Biochemist: The target is a tellurite resistance TerB family protein: MKAISHHTALIYTMVIVSAADGSMSEKELKIIGELTKVLPSFQGFDHSRLLAVCQECAQILQEPDGADAVMGLIDEGLPDVLHETAYWVALEVALADRRIALEEVRMLDALRRRLEIDKLTAAAIERGARAKYQVA

The starting minibinder is: QTLEELKKELKELYKKAKKKMRKKFKKFFKKEDDDDDDDDFDDDDDDFDDYDLDDEDDLNLILVYTRIFYPDFAEEFKEIIEKLLKALQ

Computed backbone of the complex, before any changes:
Amino acid sequence: MKAISHHTALIYTMVIVSAADGSMSEKELKIIGELTKVLPSFQGFDHSRLLAVCQECAQILQEPDGADAVMGLIDEGLPDVLHETAYWVALEVALADRRIALEEVRMLDALRRRLEIDKLTAAAIERGARAKYQVA
Amino acid sequence: QTLEELKKELKELYKKAKKKMRKKFKKFFKKEDDDDDDDDFDDDDDDFDDYDLDDEDDLNLILVYTRIFYPDFAEEFKEIIEKLLKALQ
């Protein structure tokens, strides 16, 4: 299995969370696009490839055991230092509508376990992500 | 084909595509957690509440999203959405 780039792995992380409840959200796709433009981890990413990368992930997800395959590609494509970054971008996508479906909660938990992020660290990242979306 | 019939076809196709995708993730979560969740999740997010099906911009967004998230159904979505777009002109 060839390793994907860390850019692709981060995009796949956001797509699998967005796809987990089977719903479409304009806000989630916009968040994915914004993150590829502002996060330091996306330095050098060719933004004209964004939709193609998303489509590649979705095509894998349609295959038997596609979610397992995508999760494996994410794990192989992410250096350890980016595991927490991946969890954070997953939360940004999950929180985009200020509601989290049960399926997104379960996917976040699966991601946390696969990337070996302890529960206290995950809770800290979640609190930080939630603070961004607070409104008065 | 009337505008109302086309909207109904689009909603039914979306429900079908969403159900297939959720079924795939249900299998994944069963493997990862071995927690059996047999919940019936039809009708909980099956409409296009976030979209106006009489709005060309929203129909084009639906086309983009369905190509990304439901590629197995992309041609079926395209056929219906293009008919809806023509009917609005």

Structural biologist: All structures and outcomes here are computed predictions, not measurements.

Biochemist: Binder K18, in helix 1, has no reliable contacts because the starting design cannot be placed confidently. Does any predicted binding survive K18Y?

Structural biologist: It weakens. The placement stays uncertain, so contacts cannot explain why. The starting design remains our template.

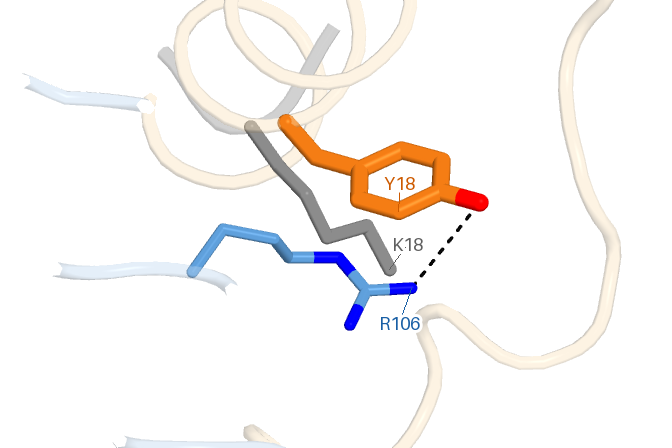
K18Y near target R106, with the old binder overlaid on the new pose (old side chain gray, new orange, target blue). Each close-up shows one of several predicted models, with close polar atoms joined by dashes; the text follows the consensus of the predictions, so the two can differ.

Biochemist: Would D72N, at an equally unplaced loop residue, strengthen the binder's grip?

Structural biologist: Yes, predicted binding strengthens greatly. A defined pose appears, with N72 hydrogen-bonding to target Q62. A neutral amide may be easier to bury there than a charge. This becomes the template.

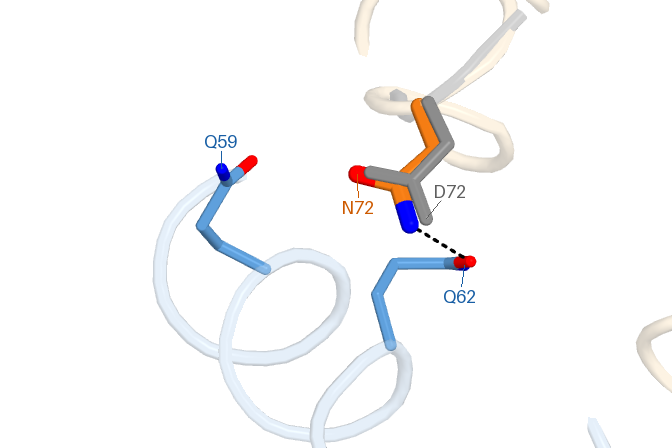
D72N with target Q59 and Q62.

Biochemist: Binder Y65, in helix 2, rests against target S25 and E26. Say we engineer in Y65R. Gain, loss, or no real change?

Structural biologist: A large predicted loss, leaving no reliable pose. Flexible, charged arginine probably cannot reproduce the ring's packing.

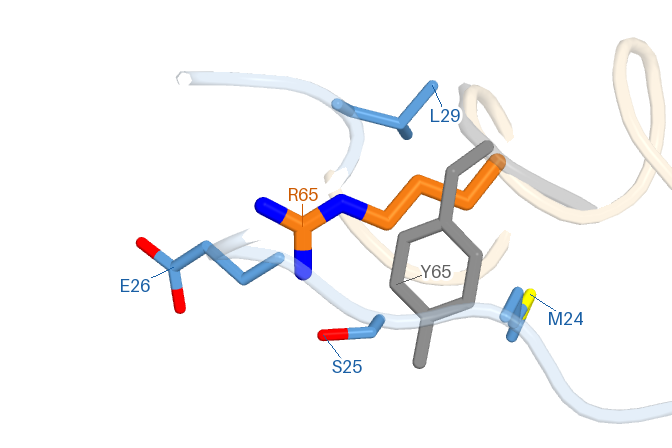
Y65R with target M24, S25, E26 and L29.

Biochemist: Binder F25, in helix 1, contacts target I16, A19, A20, L61, A67 and M107. Does binding survive F25Y intact?

Structural biologist: No, predicted binding weakens sharply and the pose becomes uncertain. This nonpolar pocket likely cannot accommodate the added hydroxyl.

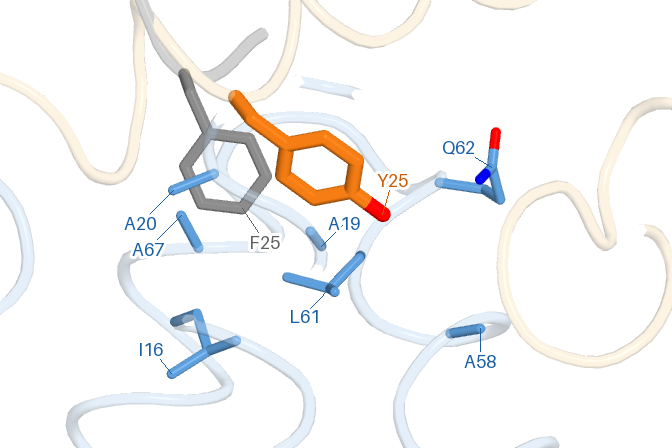
F25Y overlaid on the earlier pose, with target I16, A19, A20 and L61.

Biochemist: Binder I68, in helix 2, touches target L51, C54 and Q55. Would I68A strengthen the grip?

Structural biologist: Yes, in the prediction. A68 forms a backbone-to-backbone hydrogen bond with target Q55, while binder V64 and F69 reach target L51 and C54, respectively. The smaller side chain probably lets the helix settle closer. This is the new template.

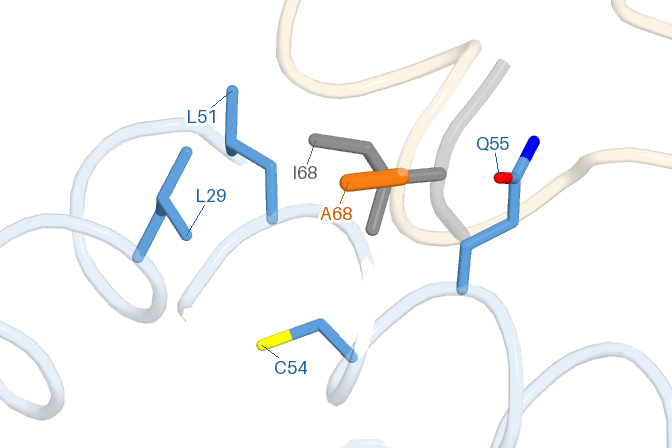
I68A with target L51, C54 and Q55.

Biochemist: Binder K18 touches target G22 and S23. In helix 2, V64 meets target L51, and F69 meets target M24, L29 and C54. Say we introduce K18R, V64L and F69M. Gain, loss, or neither?

Structural biologist: A large predicted loss. R18 adds a hydrogen bond to target D21's backbone and L64 keeps its contact, but M69 retains only target M24. Losing the ring may matter, though these mutations aren't separated here.

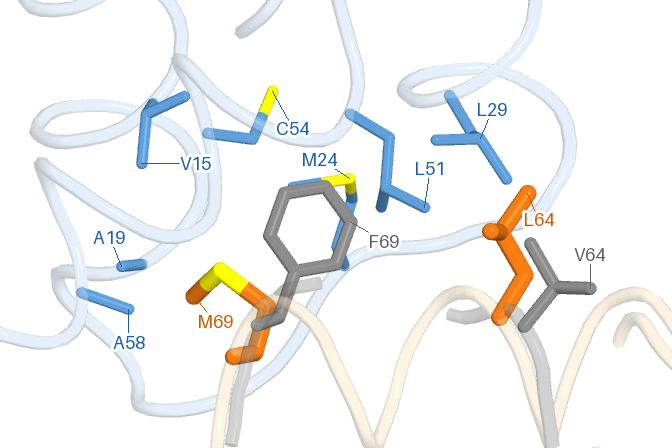
F69M and V64L with target M24, L29, L51 and C54.

Biochemist: Binder F25 occupies its nonpolar pocket, loop residue D34 has no steady partner, and binder L61, in helix 2, grazes target E26. Does binding survive F25M, D34Y and L61A?

Structural biologist: Yes, and it is predicted to improve greatly. M25 keeps target A19, A20 and L61, while A61 remains peripheral. Y34 lies against target R106 and hydrogen-bonds to its backbone and to target D109 and R113. That new anchor could explain the gain, but no mutation is isolated. All three enter the template.

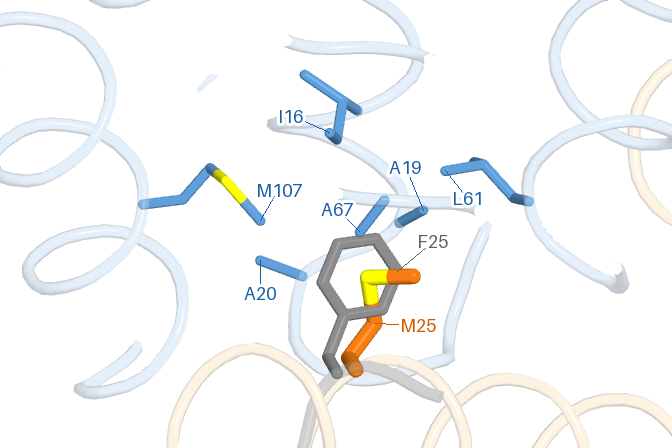
F25M with target A19, A20 and L61.

Biochemist: Binder F69 now contacts target M24, E28, L29 and C54. Would F69M alone tighten the grip?

Structural biologist: No, the modelled grip is far weaker. M69 loses target E28, and binder Y34 and A68 lose their hydrogen bonds to the target backbone. The rigid ring probably helps seat the wider interface.

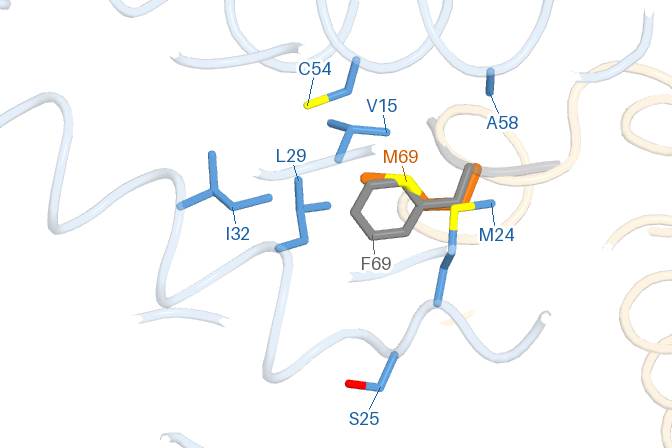
F69M with target M24, L29 and C54.

Biochemist: Binder R67, in helix 2, hydrogen-bonds through its backbone to target Q55. Say we make R67I. Gain, loss, or no real change?

Structural biologist: No real change is predicted. I67 keeps that bond, which presumably needs no particular side chain. The template retains R67.

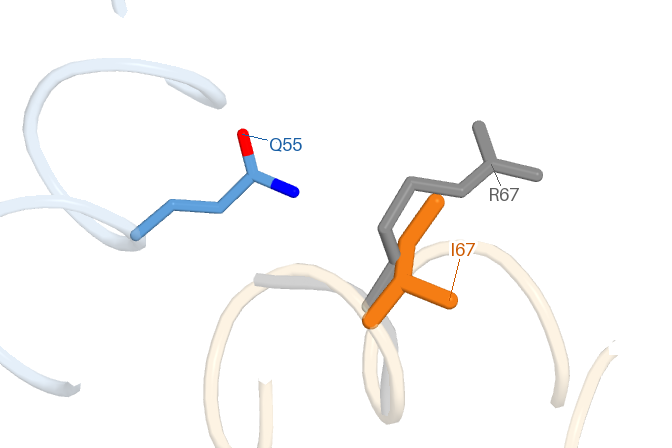
R67I with target Q55.

Biochemist: Binder K18 still touches target G22 and S23, Y65 target S25 and E26, and R67 target Q55. Does binding survive K18R, Y65P and R67I intact?

Structural biologist: No, predicted binding weakens. Those contacts persist, with R18 adding target D21 and P65 adding target L29, but binder Y14 and M21 both lose their hold on target M24. Proline may distort helix 2, though its effect isn't isolated.

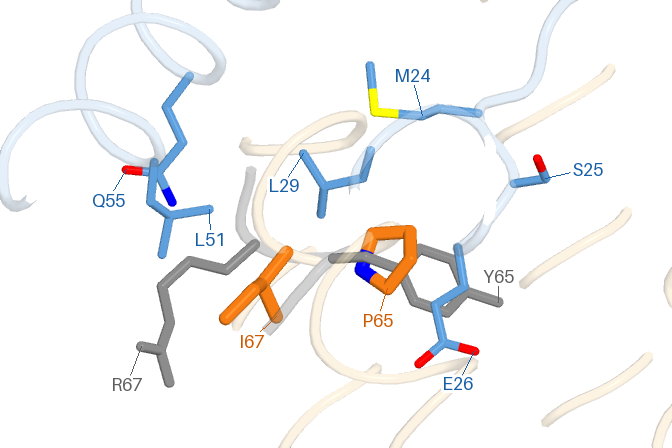
Y65P and R67I with target S25, E26, L29 and Q55.

Biochemist: Binder loop residue D35 only brushes target R106. Would D35E strengthen the grip?

Structural biologist: No, predicted binding stays roughly where it is. E35's backbone hydrogen-bonds to target R106, apparently adding little. The template keeps D35.

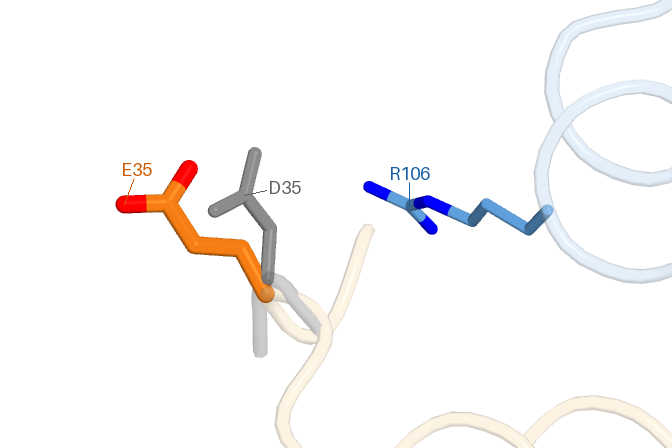
D35E with target R106.

Biochemist: Binder P71, in the loop after helix 2, sits against target Q55, A58 and Q59. Say we engineer in P71D. Gain, loss, or neither?

Structural biologist: A large predicted loss. D71 hydrogen-bonds to both glutamines but loses target A58, and binder Y51 loses its hydrogen bond to target E26. Proline's rigidity and nonpolar surface probably outweigh the new bonds.

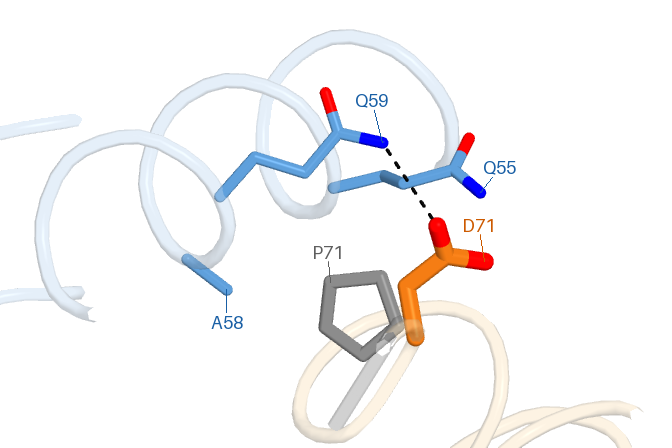
P71D with target Q55, A58 and Q59.

Biochemist: Binder K18 borders target G22 and S23, R67 bonds to target Q55, and F69 covers target M24, E28, L29 and C54. Does binding survive K18R, R67I and F69M together?

Structural biologist: No, it is predicted to weaken greatly. R18 and I67 keep their contacts, but M69 loses target E28 and L29. Given its effect alone, F69M is the likeliest cause.

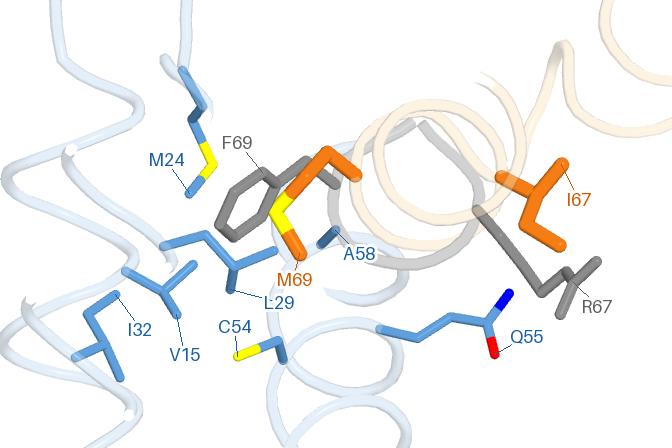
F69M and R67I with target M24, L29, C54 and Q55.

Biochemist: In binder helix 1, F28 contacts target A67, D68, M71, M107 and A110, and K31 forms salt bridges with target D65 and D68. Binder Y34 holds target R106, D109 and R113. Would F28Y, K31L and Y34G strengthen the grip?

Structural biologist: No, the predicted grip weakens sharply. Y28 keeps only target A67 and D68, L31 shifts to target E103 and R106, and G34 has no stable partner. Lost packing, charge pairing and hydrogen bonds could all contribute.

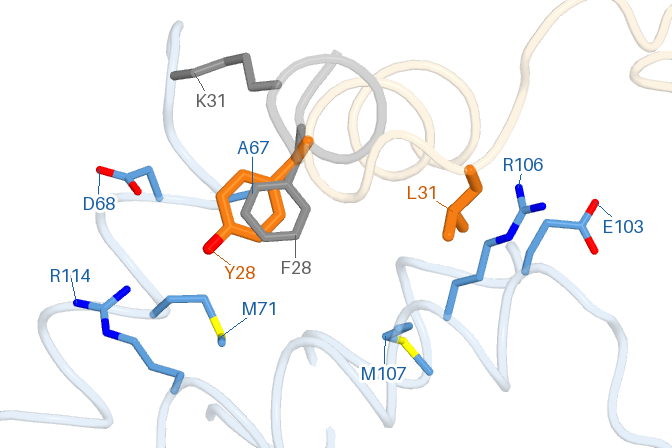
F28Y and K31L with target A67, D68, M71, E103 and R106.

Biochemist: In binder helix 1, K20 touches target Q62, while R22 touches target D21 and pairs with target E103. Binder D35 grazes target R106. Say we combine K20R, R22Y and D35E. Gain, loss, or no real change?

Structural biologist: No real change in predicted binding. R20 hydrogen-bonds to target Q62, while Y22 and E35 make only glancing contacts. The new bond may offset the lost salt bridge, or neither may matter much. The template stays.

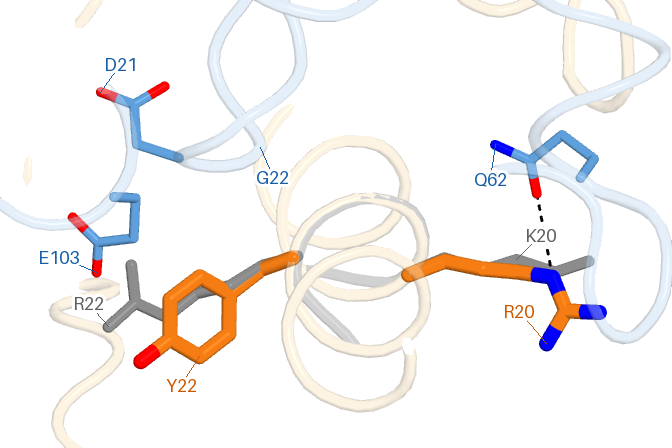
R22Y and K20R with target D21, G22, Q62 and E103.

Biochemist: Binder K24, in helix 1, lies against target Q62 and hydrogen-bonds to its backbone. Does binding survive K24L intact?

Structural biologist: No, predicted binding weakens. L24 still touches target Q62, but its side chain cannot donate that bond, which likely explains the cost. Binder R22 also loses its salt bridge.

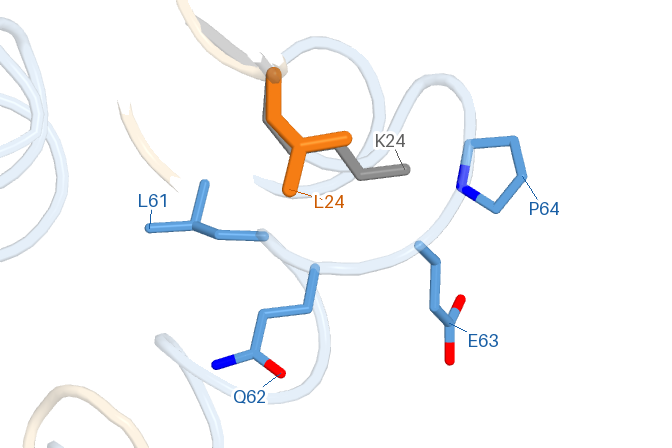
K24L with target L61, Q62, E63 and P64.

Biochemist: Binder M21, in helix 1, contacts target A19, G22, M24, L61 and Q62. F28 covers the patch around target M71, and K31 pairs with target D65 and D68. Would M21F, F28I and K31A strengthen the grip?

Structural biologist: No, predicted binding is far weaker, with no trustworthy pose to explain it. Crowding at 21, poorer packing at 28 and lost salt bridges are all plausible.

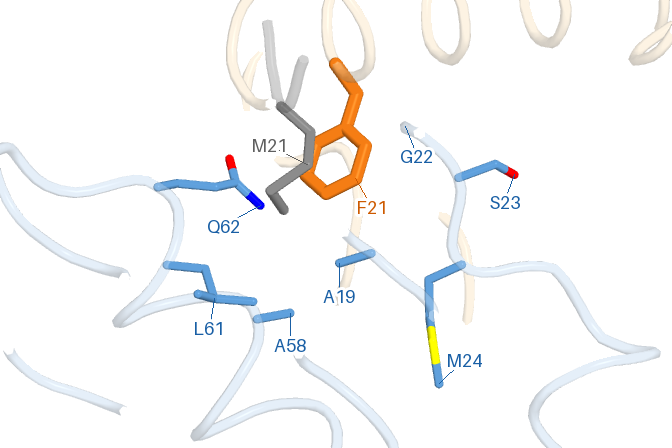
M21F with target A19, G22, M24, L61 and Q62.

Biochemist: Which design is best overall?

Structural biologist: The template carrying F25M, D34Y, L61A, I68A and D72N. It has a confidently modelled interface and is predicted to bind far better than the start: QTLEELKKELKELYKKAKKKMRKKMKKFFKKEDYDDDDDDFDDDDDDFDDYDLDDEDDLNAILVYTRAFYPNFAEEFKEIIEKLLKALQ

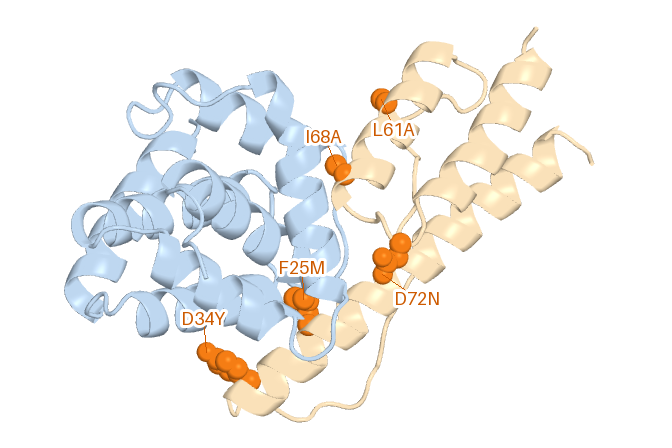
The final complex, target pale blue and binder pale orange, with side chains changed from the start as orange spheres.

Biochemist: What does this target want from a binder?

Structural biologist: The predictions favor close nonpolar packing bordered by polar contacts. On binder helix 1, M21, M25, F28 and F29 cover the surface around target A19, A20, L61 and M107, while K24 donates a hydrogen bond and K31 meets two target aspartates. Binder Y34 extends the interface to target R106, D109 and R113. Apart from K24, support for these choices comes from contacts or combined mutations.

Around binder helix 2, the predictions favor tyrosine at 65, a small residue at 68, phenylalanine at 69, proline at 71 and a neutral amide at 72. Positions 20, 22, 35 and 67 tolerate the mutations tried. The predictions argue against tyrosine at 25, leucine at 24, arginine at 65, methionine at 69 and aspartate at 71 or 72. Extra hydrogen bonds do not reliably make up for lost packing.